Scientist: The target is a SnoaL-like domain-containing protein from Actinomycetes: MTDLNDLAHRYAALWNEPDAETRRAAVAGLFAADAAHYTPTREFHGHAELEERVAGAYEQWVAPGTYVFRAGAGAEGHHHAVRLTWEMVRRDTGEVDSVGFDFLVLDEHGLIRSDHQFVGR

The starting nanobody, numbered sequentially along its chain, is: EVQLLESGGGEVQPGGSLRLSCAASGFTISSYITHWYRQAPGKQREWVSWINRSGSTRYAESVKGRFTISRDNAKNTLYLQMSSLRAEDTAVYYCARPVPGHVNGQVWGQGTLVTVKP

Backbone model:
Amino acid sequence: MTDLNDLAHRYAALWNEPDAETRRAAVAGLFAADAAHYTPTREFHGHAELEERVAGAYEQWVAPGTYVFRAGAGAEGHHHAVRLTWEMVRRDTGEVDSVGFDFLVLDEHGLIRSDHQFVGR
Amino acid sequence: EVQLLESGGGEVQPGGSLRLSCAASGFTISSYITHWYRQAPGKQREWVSWINRSGSTRYAESVKGRFTISRDNAKNTLYLQMSSLRAEDTAVYYCARPVPGHVNGQVWGQGTLVTVKP
Repeated sequence: MTDLNDLAHRYAALWNEPDAETRRAAVAGLFAADAAHYTPTREFHGHAELEERVAGAYEQWVAPGTYVFRAGAGAEGHHHAVRLTWEMVRRDTGEVDSVGFDFLVLDEHGLIRSDHQFVGR
Repeated sequence: EVQLLESGGGEVQPGGSLRLSCAASGFTISSYITHWYRQAPGKQREWVSWINRSGSTRYAESVKGRFTISRDNAKNTLYLQMSSLRAEDTAVYYCARPVPGHVNGQVWGQGTLVTVKP
């Protein structure tokens, strides 16, 4: 059984990873090969599209040095479903500019099969 | 006012080529990762390609080897060169950039229609 706190931290860390090969490995270590990641207006299927999605977010928010993503508190799970939160935090002020909520469904190996992401303000 | 204006769509034969343009105003195009998306009739909008601030590019598997994203910083314009077009490439094509501070927010253009004849 994967510790939910560990999962939440590994999830957030993925979005901060600058190295492409390390990022690809992290995607494969978190997501099932057939996983789907959904935002309100977009969807991404499989490891290649997921890595492209993660790389895009990294390049926009993290690479310039403005933001970092971090795990929020209170990951909860039951019946292979996990609710986790994360924050996009300004490095210079510590202010939180985005808060996210993801509903995950894990496969029998503890890998993410589906990920529905919601962003609050 | 931030705006994105797509152009260059039209009808084309299978195997043909088109070049789409996306003129940006109200911001410097090289300061953002920018994207092409497309939406075929009756389907969800799907990601096609992005180009980041340093000029690195990425492509959806369905278009890899056939489409090339690029930009001209002096003209503040994003491009999508499409070749070896197929019927399944028929869609409205949109360019997009992120909304600062809103991790999943996008500014979209109005779209330009590409029709690949059957």

All structures and outcomes here are computed predictions, not measurements.

Will V103M let the binder engage the target more strongly?

Colleague: Yes, far more strongly, by prediction. In CDR3, Val103 lies against the target's Trp61, Phe69, Trp86, Met88, Ser98 and Val119. Methionine keeps Phe69 and Trp86 and reaches Trp15, while the whole binder shifts. Its longer, flexible side chain probably suits this aromatic pocket. The mutation is kept.

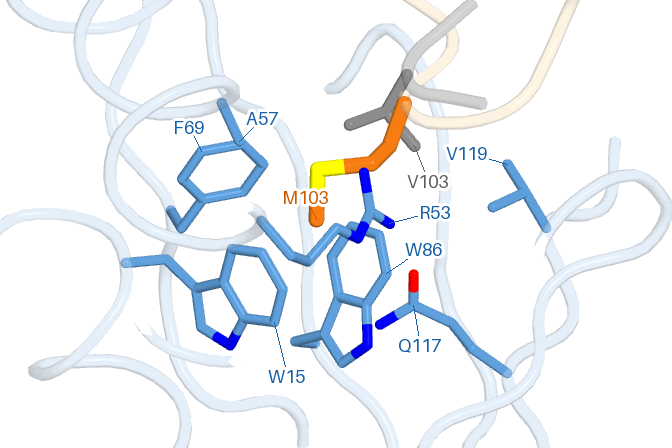
V103M near target Trp15, Phe69 and Trp86, with the old side chain gray, the new one orange and target residues blue. Each close-up shows one of several predicted models, with close polar atoms joined by dashes; the text counts only contacts that most of the models share.

Scientist: If Y32T and H35E are added, does binding suffer?

Colleague: No, predicted binding improves, and both CDR1 mutations carry forward. Tyr32 only grazes the target's Gln60, whereas Thr32 hydrogen-bonds to it. Position 35 brushes the target's Arg42 either way, though glutamate offers a complementary charge. This step alone cannot divide the credit.

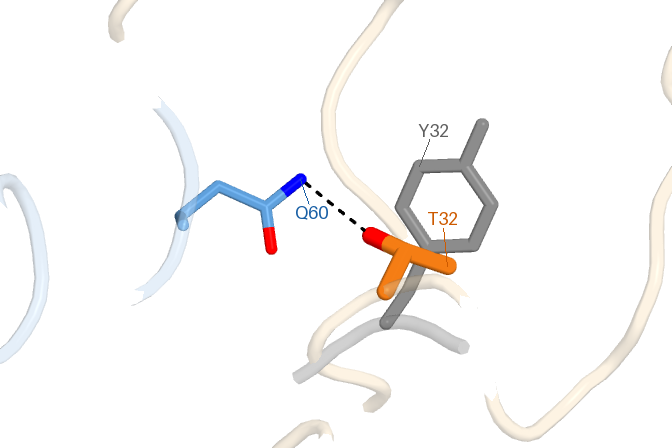
Y32T beside target Gln60.

Scientist: Is a variant with E35D and R58Y likely to gain or lose affinity?

Colleague: Likely to lose a great deal. The shorter Asp35 has no stable contact with the target. In CDR2, Tyr58 still rests on the target's Glu52 but cannot make arginine's salt bridge to it. The bridge from binder Arg53 to target Glu59 also disappears. Neither mutation is kept.

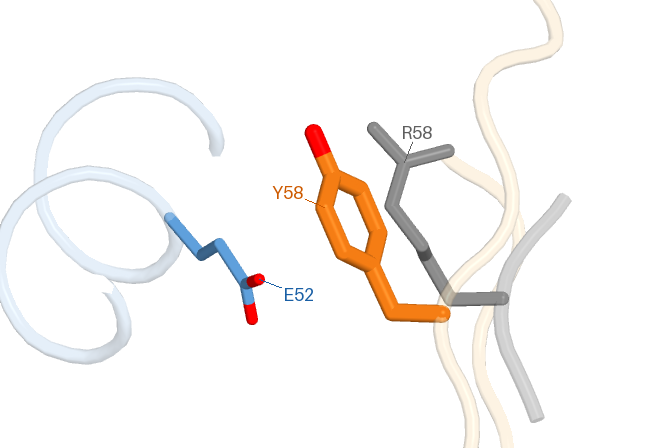
R58Y beside target Glu52.

Scientist: Is W50Y an upgrade?

Colleague: No, more of a sidegrade in the predictions. Either aromatic ring at this CDR2 position only skims the target's Arg42, so there seems little to gain or lose in this pose. Trp50 stays.

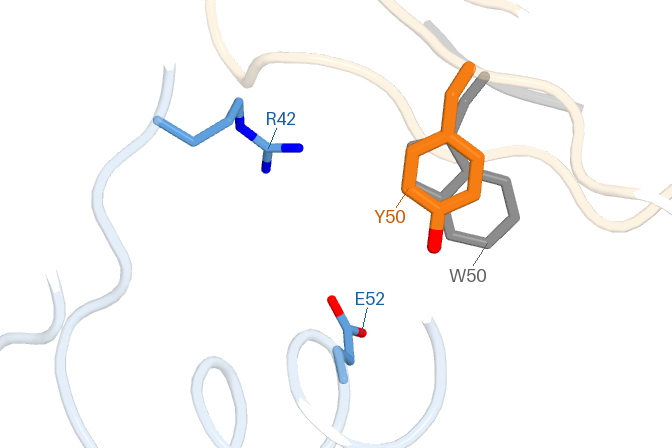
W50Y near target Arg42 and Glu52.

Scientist: Will R58Y by itself make the binder hold on more strongly?

Colleague: No, it is expected to hold less strongly, so it is set aside. Packing on target Glu52 survives, but the salt bridges to target Glu52 and Glu59 go again. The drop is smaller than with E35D included, which suggests that shortening binder Glu35 has its own cost.

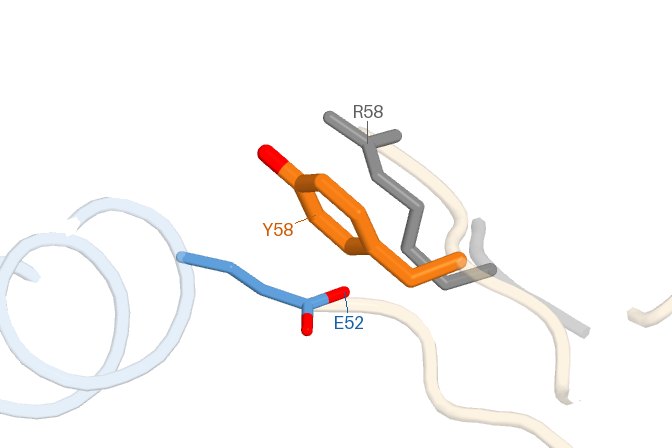
R58Y next to target Glu52.

Scientist: Would binding suffer with R53I and M103P?

Colleague: Yes, modelled binding suffers, and the pair is dropped. In CDR2, Ile53 merely leans on the target's Glu59, where arginine makes a salt bridge and a hydrogen bond. Pro103 keeps target Trp86 but trades Trp15 and Phe69 for Trp61, Met88 and Val119. New salt bridges from binder Glu35 and Arg58 apparently don't compensate, and either mutation could be responsible.

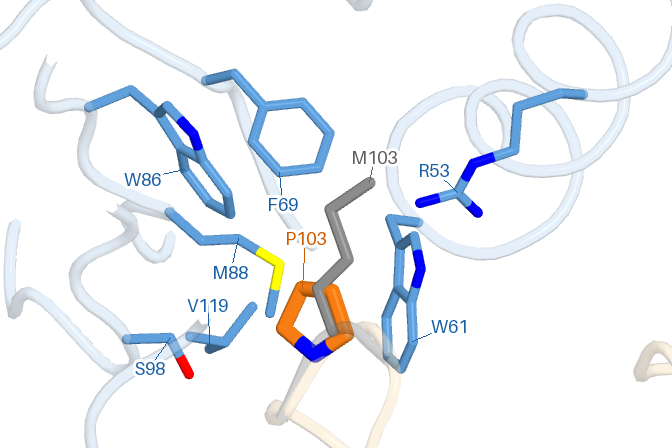
M103P among target Trp61, Trp86, Met88 and Val119.

Scientist: Should P98L gain or lose affinity?

Colleague: It is likely to lose heavily. Pro98 in CDR3 sits against the target's Trp61, and with leucine the binder has no reliable predicted placement. Proline's compact ring may set the loop's shape, though there are no new contacts to confirm that. Pro98 stays.

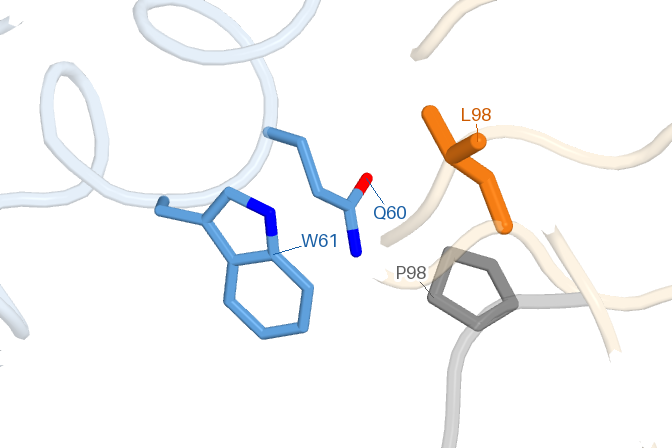
P98L laid onto the earlier design's pose, near target Gln60 and Trp61.

Scientist: Is R58F with M103P an upgrade?

Colleague: No, a predicted downgrade, so neither is adopted. Phe58 touches the target's Glu52 without a salt bridge, and Pro103 again gives up target Trp15 and Phe69. Both losses are plausible causes, but since an aromatic residue at 58 already hurts alone, proline's share is unclear.

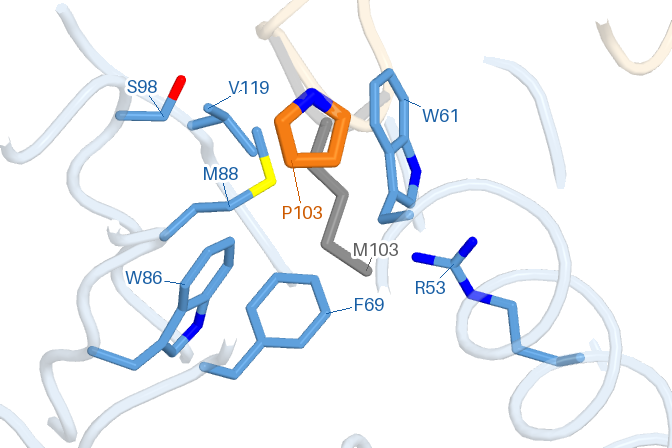
M103P with target Trp61, Phe69, Trp86 and Met88.

Scientist: Will I33R and G101R let the binder engage more strongly?

Colleague: No, far less strongly, as modelled. Arg33 in CDR1 keeps the backbone hydrogen bond to target Gln60, and Arg101 in CDR3 keeps the one to target Ser98, even adding a salt bridge with Asp97. But they approach the target's Arg53 and Arg90, respectively, and repulsion may outweigh that gain. Both are discarded.

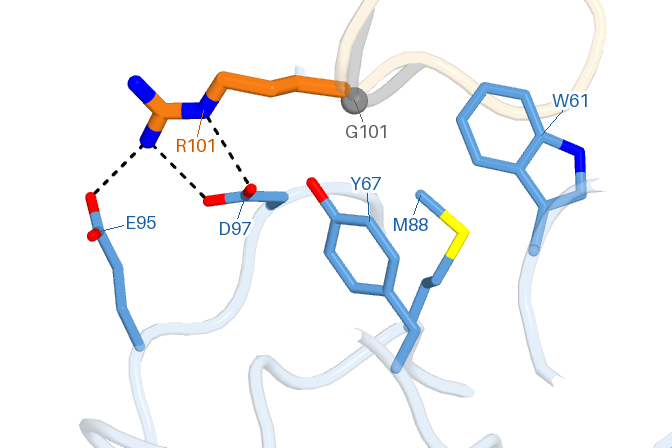
G101R near target Trp61, Tyr67 and Asp97.

Scientist: If N52D and R53Y are made, does binding suffer?

Colleague: Yes, severely in the prediction, so neither is kept. Beforehand, binder Asn52 grazes target Glu59, while binder Arg53 bonds to it and lies against target Pro64. The variant cannot be placed with confidence. Removing a positive charge and adding a negative one beside that glutamate is a plausible cause.

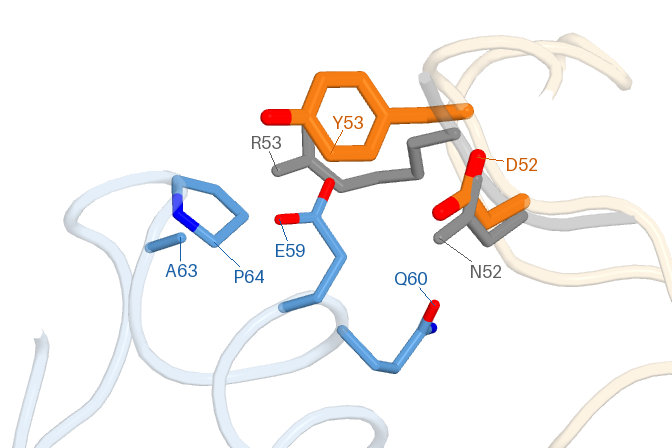
N52D and R53Y laid onto the earlier design's pose, near target Glu59 and Pro64.

Scientist: Is the reversal T32Y likely to gain or lose affinity?

Colleague: Likely neither; predicted affinity holds. Tyrosine replaces the hydrogen bond to target Gln60 with packing, and backbone hydrogen bonds return from binder Ser31 to Gln60 and from binder Gly101 to target Tyr67. That points to H35E as the main source of the earlier gain, although its faint contact doesn't fully explain why. The best design so far retains Thr32.

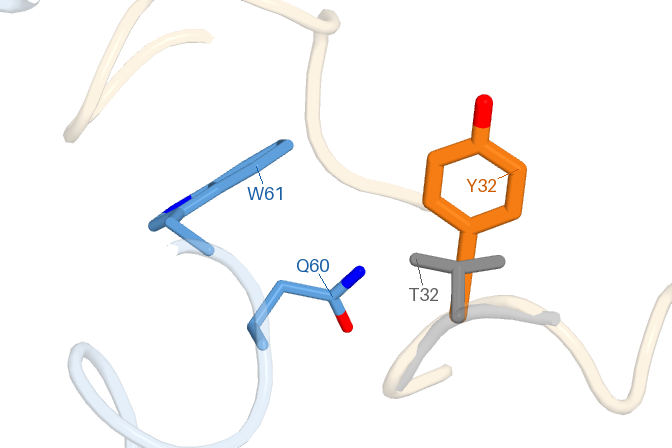
T32Y beside target Gln60 and Trp61.

Scientist: Is G101R alone an upgrade?

Colleague: No, a large computed downgrade. Gly101 hydrogen-bonds through its backbone to the target's Ser98, whereas the arginine variant finds no dependable pose. So G101R is harmful even without I33R, perhaps because the loop needs glycine's small size or backbone freedom. Glycine stays.

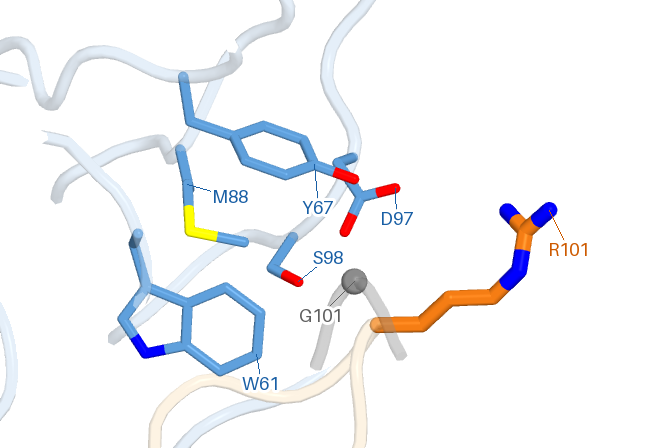
G101R near target Tyr67, Asp97 and Ser98.

Scientist: Will N52F together with R58Y give a stronger grip on the target?

Colleague: Yes, a stronger predicted grip, making this the best design so far. Where Asn52 hardly reaches target Glu59, Phe52 lies along the target's helix across Glu52, Ala55, Gly56 and Glu59. The small alanine and glycine probably leave room for its ring. The salt bridges to Glu52 and Glu59 go, but binder Glu35 now forms one with target Arg42, Trp50 packs against that arginine, and Ile33 meets target Gly56. Since R58Y alone hurts the same parent design, N52F appears to drive the gain.

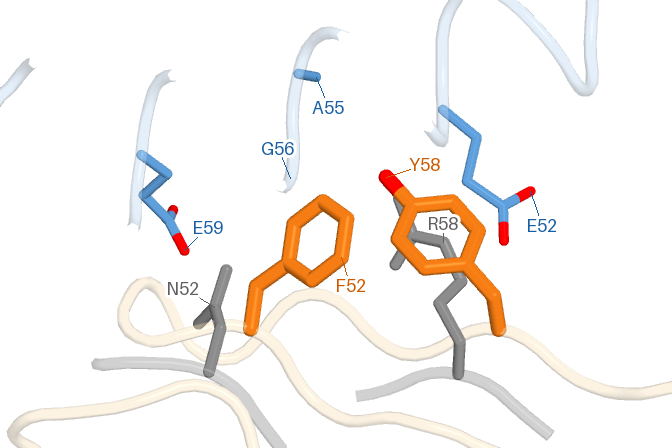
N52F and R58Y beside target Glu52, Ala55, Gly56 and Glu59.

Scientist: Would R53E with R97T hurt binding?

Colleague: Yes, predicted binding suffers badly, with no trustworthy pose, and both are dropped. Before the change, binder Arg53 hydrogen-bonds with target Glu59, and Arg97 in CDR3 just brushes target Gln60. A glutamate at 53 might repel Glu59, but its effect can't be separated from that of R97T.

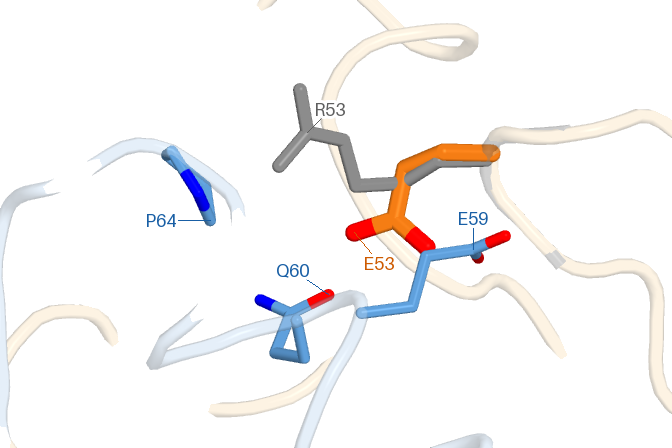
R53E laid onto the earlier design's pose, near target Glu59, Gln60 and Pro64.

Scientist: Do R97K and N104S point to a gain or a loss of affinity?

Colleague: A likely loss. Asn104 in CDR3 hydrogen-bonds to the target's Arg53 and Gln117 and packs against Thr39 and Val119. Serine touches target Pro40 and Val119 but makes neither bond, presumably being too short. Lys97 also loses the slight contact with target Gln60. The missing bonds are the more obvious suspect, though not isolated here. Neither mutation carries forward.

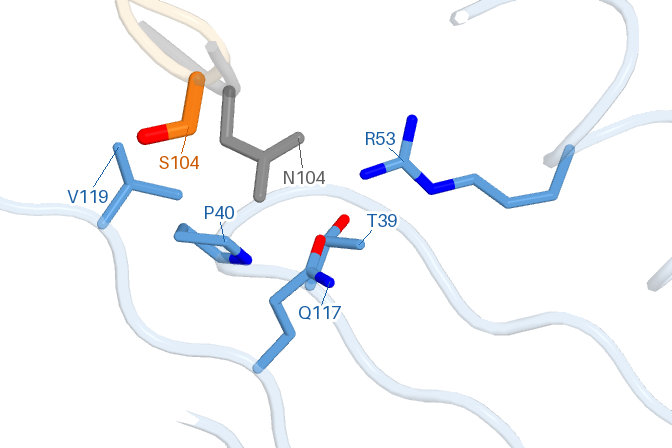
N104S among target Thr39, Pro40, Arg53, Gln117 and Val119.

Scientist: Is R53I on its own an upgrade?

Colleague: Yes, a predicted upgrade, and it is kept. In this design binder Arg53 already lacks its salt bridge to target Glu59. Isoleucine preserves the hydrogen bond from its own backbone to Glu59 and loses the one to that residue's backbone. No contact is added, so the contacts don't explain the improvement. It casts some suspicion on M103P in the earlier pairing, although arginine had a salt bridge to lose there.

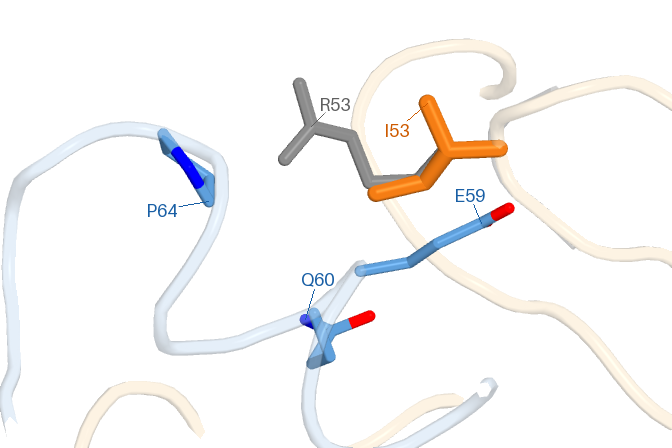
R53I near target Glu59, Gln60 and Pro64.

Scientist: If T32S and G101R are made, does binding suffer?

Colleague: Yes, it is expected to, and neither is retained. Ser32 preserves threonine's hydrogen bond to target Gln60. Arg101 loses the backbone bond to target Ser98 and only skims it and Asp97. Given its poor showing alone, G101R is the likelier cause.

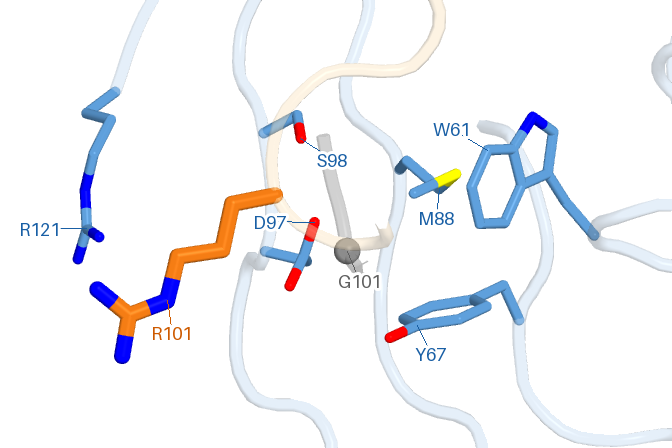
G101R near target Asp97, Ser98 and Arg121.

Scientist: Is the variant with P98D and P100G likely to gain or lose affinity?

Colleague: Likely to lose a lot, and its placement becomes uncertain. Pro98 nestles against target Gln60 and Trp61, while Pro100 lightly touches Trp61. Removing both rings may loosen CDR3, and aspartate is a poor partner for an aromatic face. Both prolines stay.

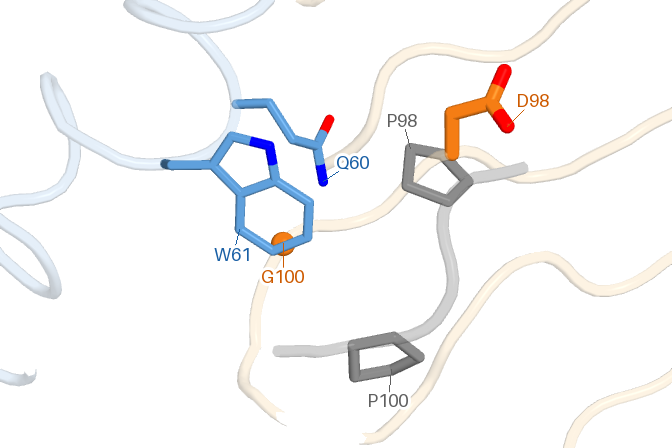
P98D and P100G laid onto the earlier design's pose, near target Gln60 and Trp61.

Scientist: Is M103P with N104L an upgrade?

Colleague: No, a steep predicted downgrade, without a reliable pose. Met103 occupies the aromatic pocket and here makes a backbone hydrogen bond to target Ser98. Proline lacks both its reach and a backbone NH. Leucine's side chain cannot reproduce Asn104's bonds to target Arg53 and Gln117. Either could contribute, and both are rejected.

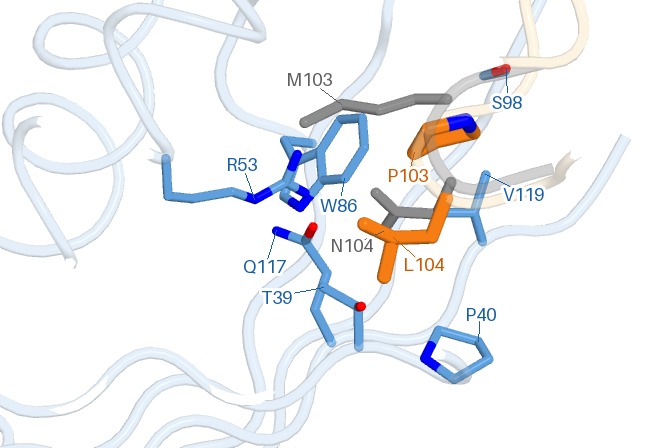
M103P and N104L laid onto the earlier design's pose, near target Arg53, Trp86, Ser98 and Gln117.

Scientist: Which design ranks best overall?

Colleague: The one carrying Y32T, H35E, N52F, R53I, R58Y and V103M. It has a confidently modelled interface and is predicted to bind far better than the start.

Its sequence is: EVQLLESGGGEVQPGGSLRLSCAASGFTISSTITEWYRQAPGKQREWVSWIFISGSTYYAESVKGRFTISRDNAKNTLYLQMSSLRAEDTAVYYCARPVPGHMNGQVWGQGTLVTVKP

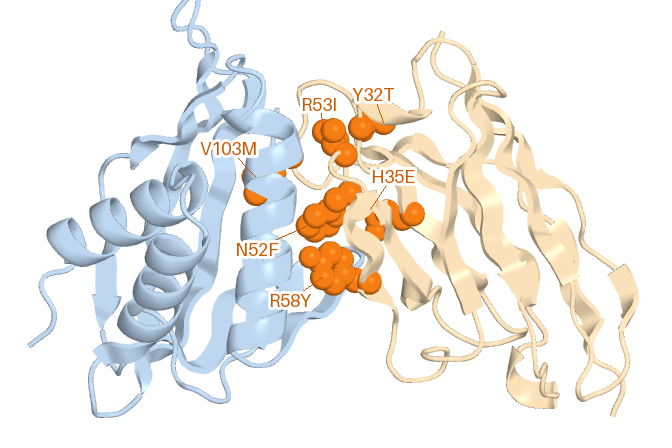
The final complex, with the target pale blue, the binder pale orange and side chains that differ from the start as orange spheres.

Scientist: What does this target want from a binder?

Colleague: In CDR3, the predictions favor a long, flexible hydrophobic side chain at 103, with methionine reaching target Trp15, Phe69 and Trp86. Around it they favor Pro98 against target Trp61, Gly101 bonding through its backbone to target Ser98, and Asn104's amide pairing with target Arg53 and Gln117.

In CDR2, they favor an aromatic ring at 52 lying along the target's helix. With that in place, isoleucine beats arginine at 53 and tyrosine is accommodated at 58. In CDR1, they favor glutamate at 35 facing target Arg42, while position 32 accepts threonine or tyrosine.

They disfavor arginine at 101, leucine at 98, and giving up binder Arg58's salt bridge without new packing nearby. Less certainly, because these come only in combinations, they argue against acidic residues at 52, 53 or 98, arginine at 33, aspartate at 35, proline at 103 and replacing Asn104.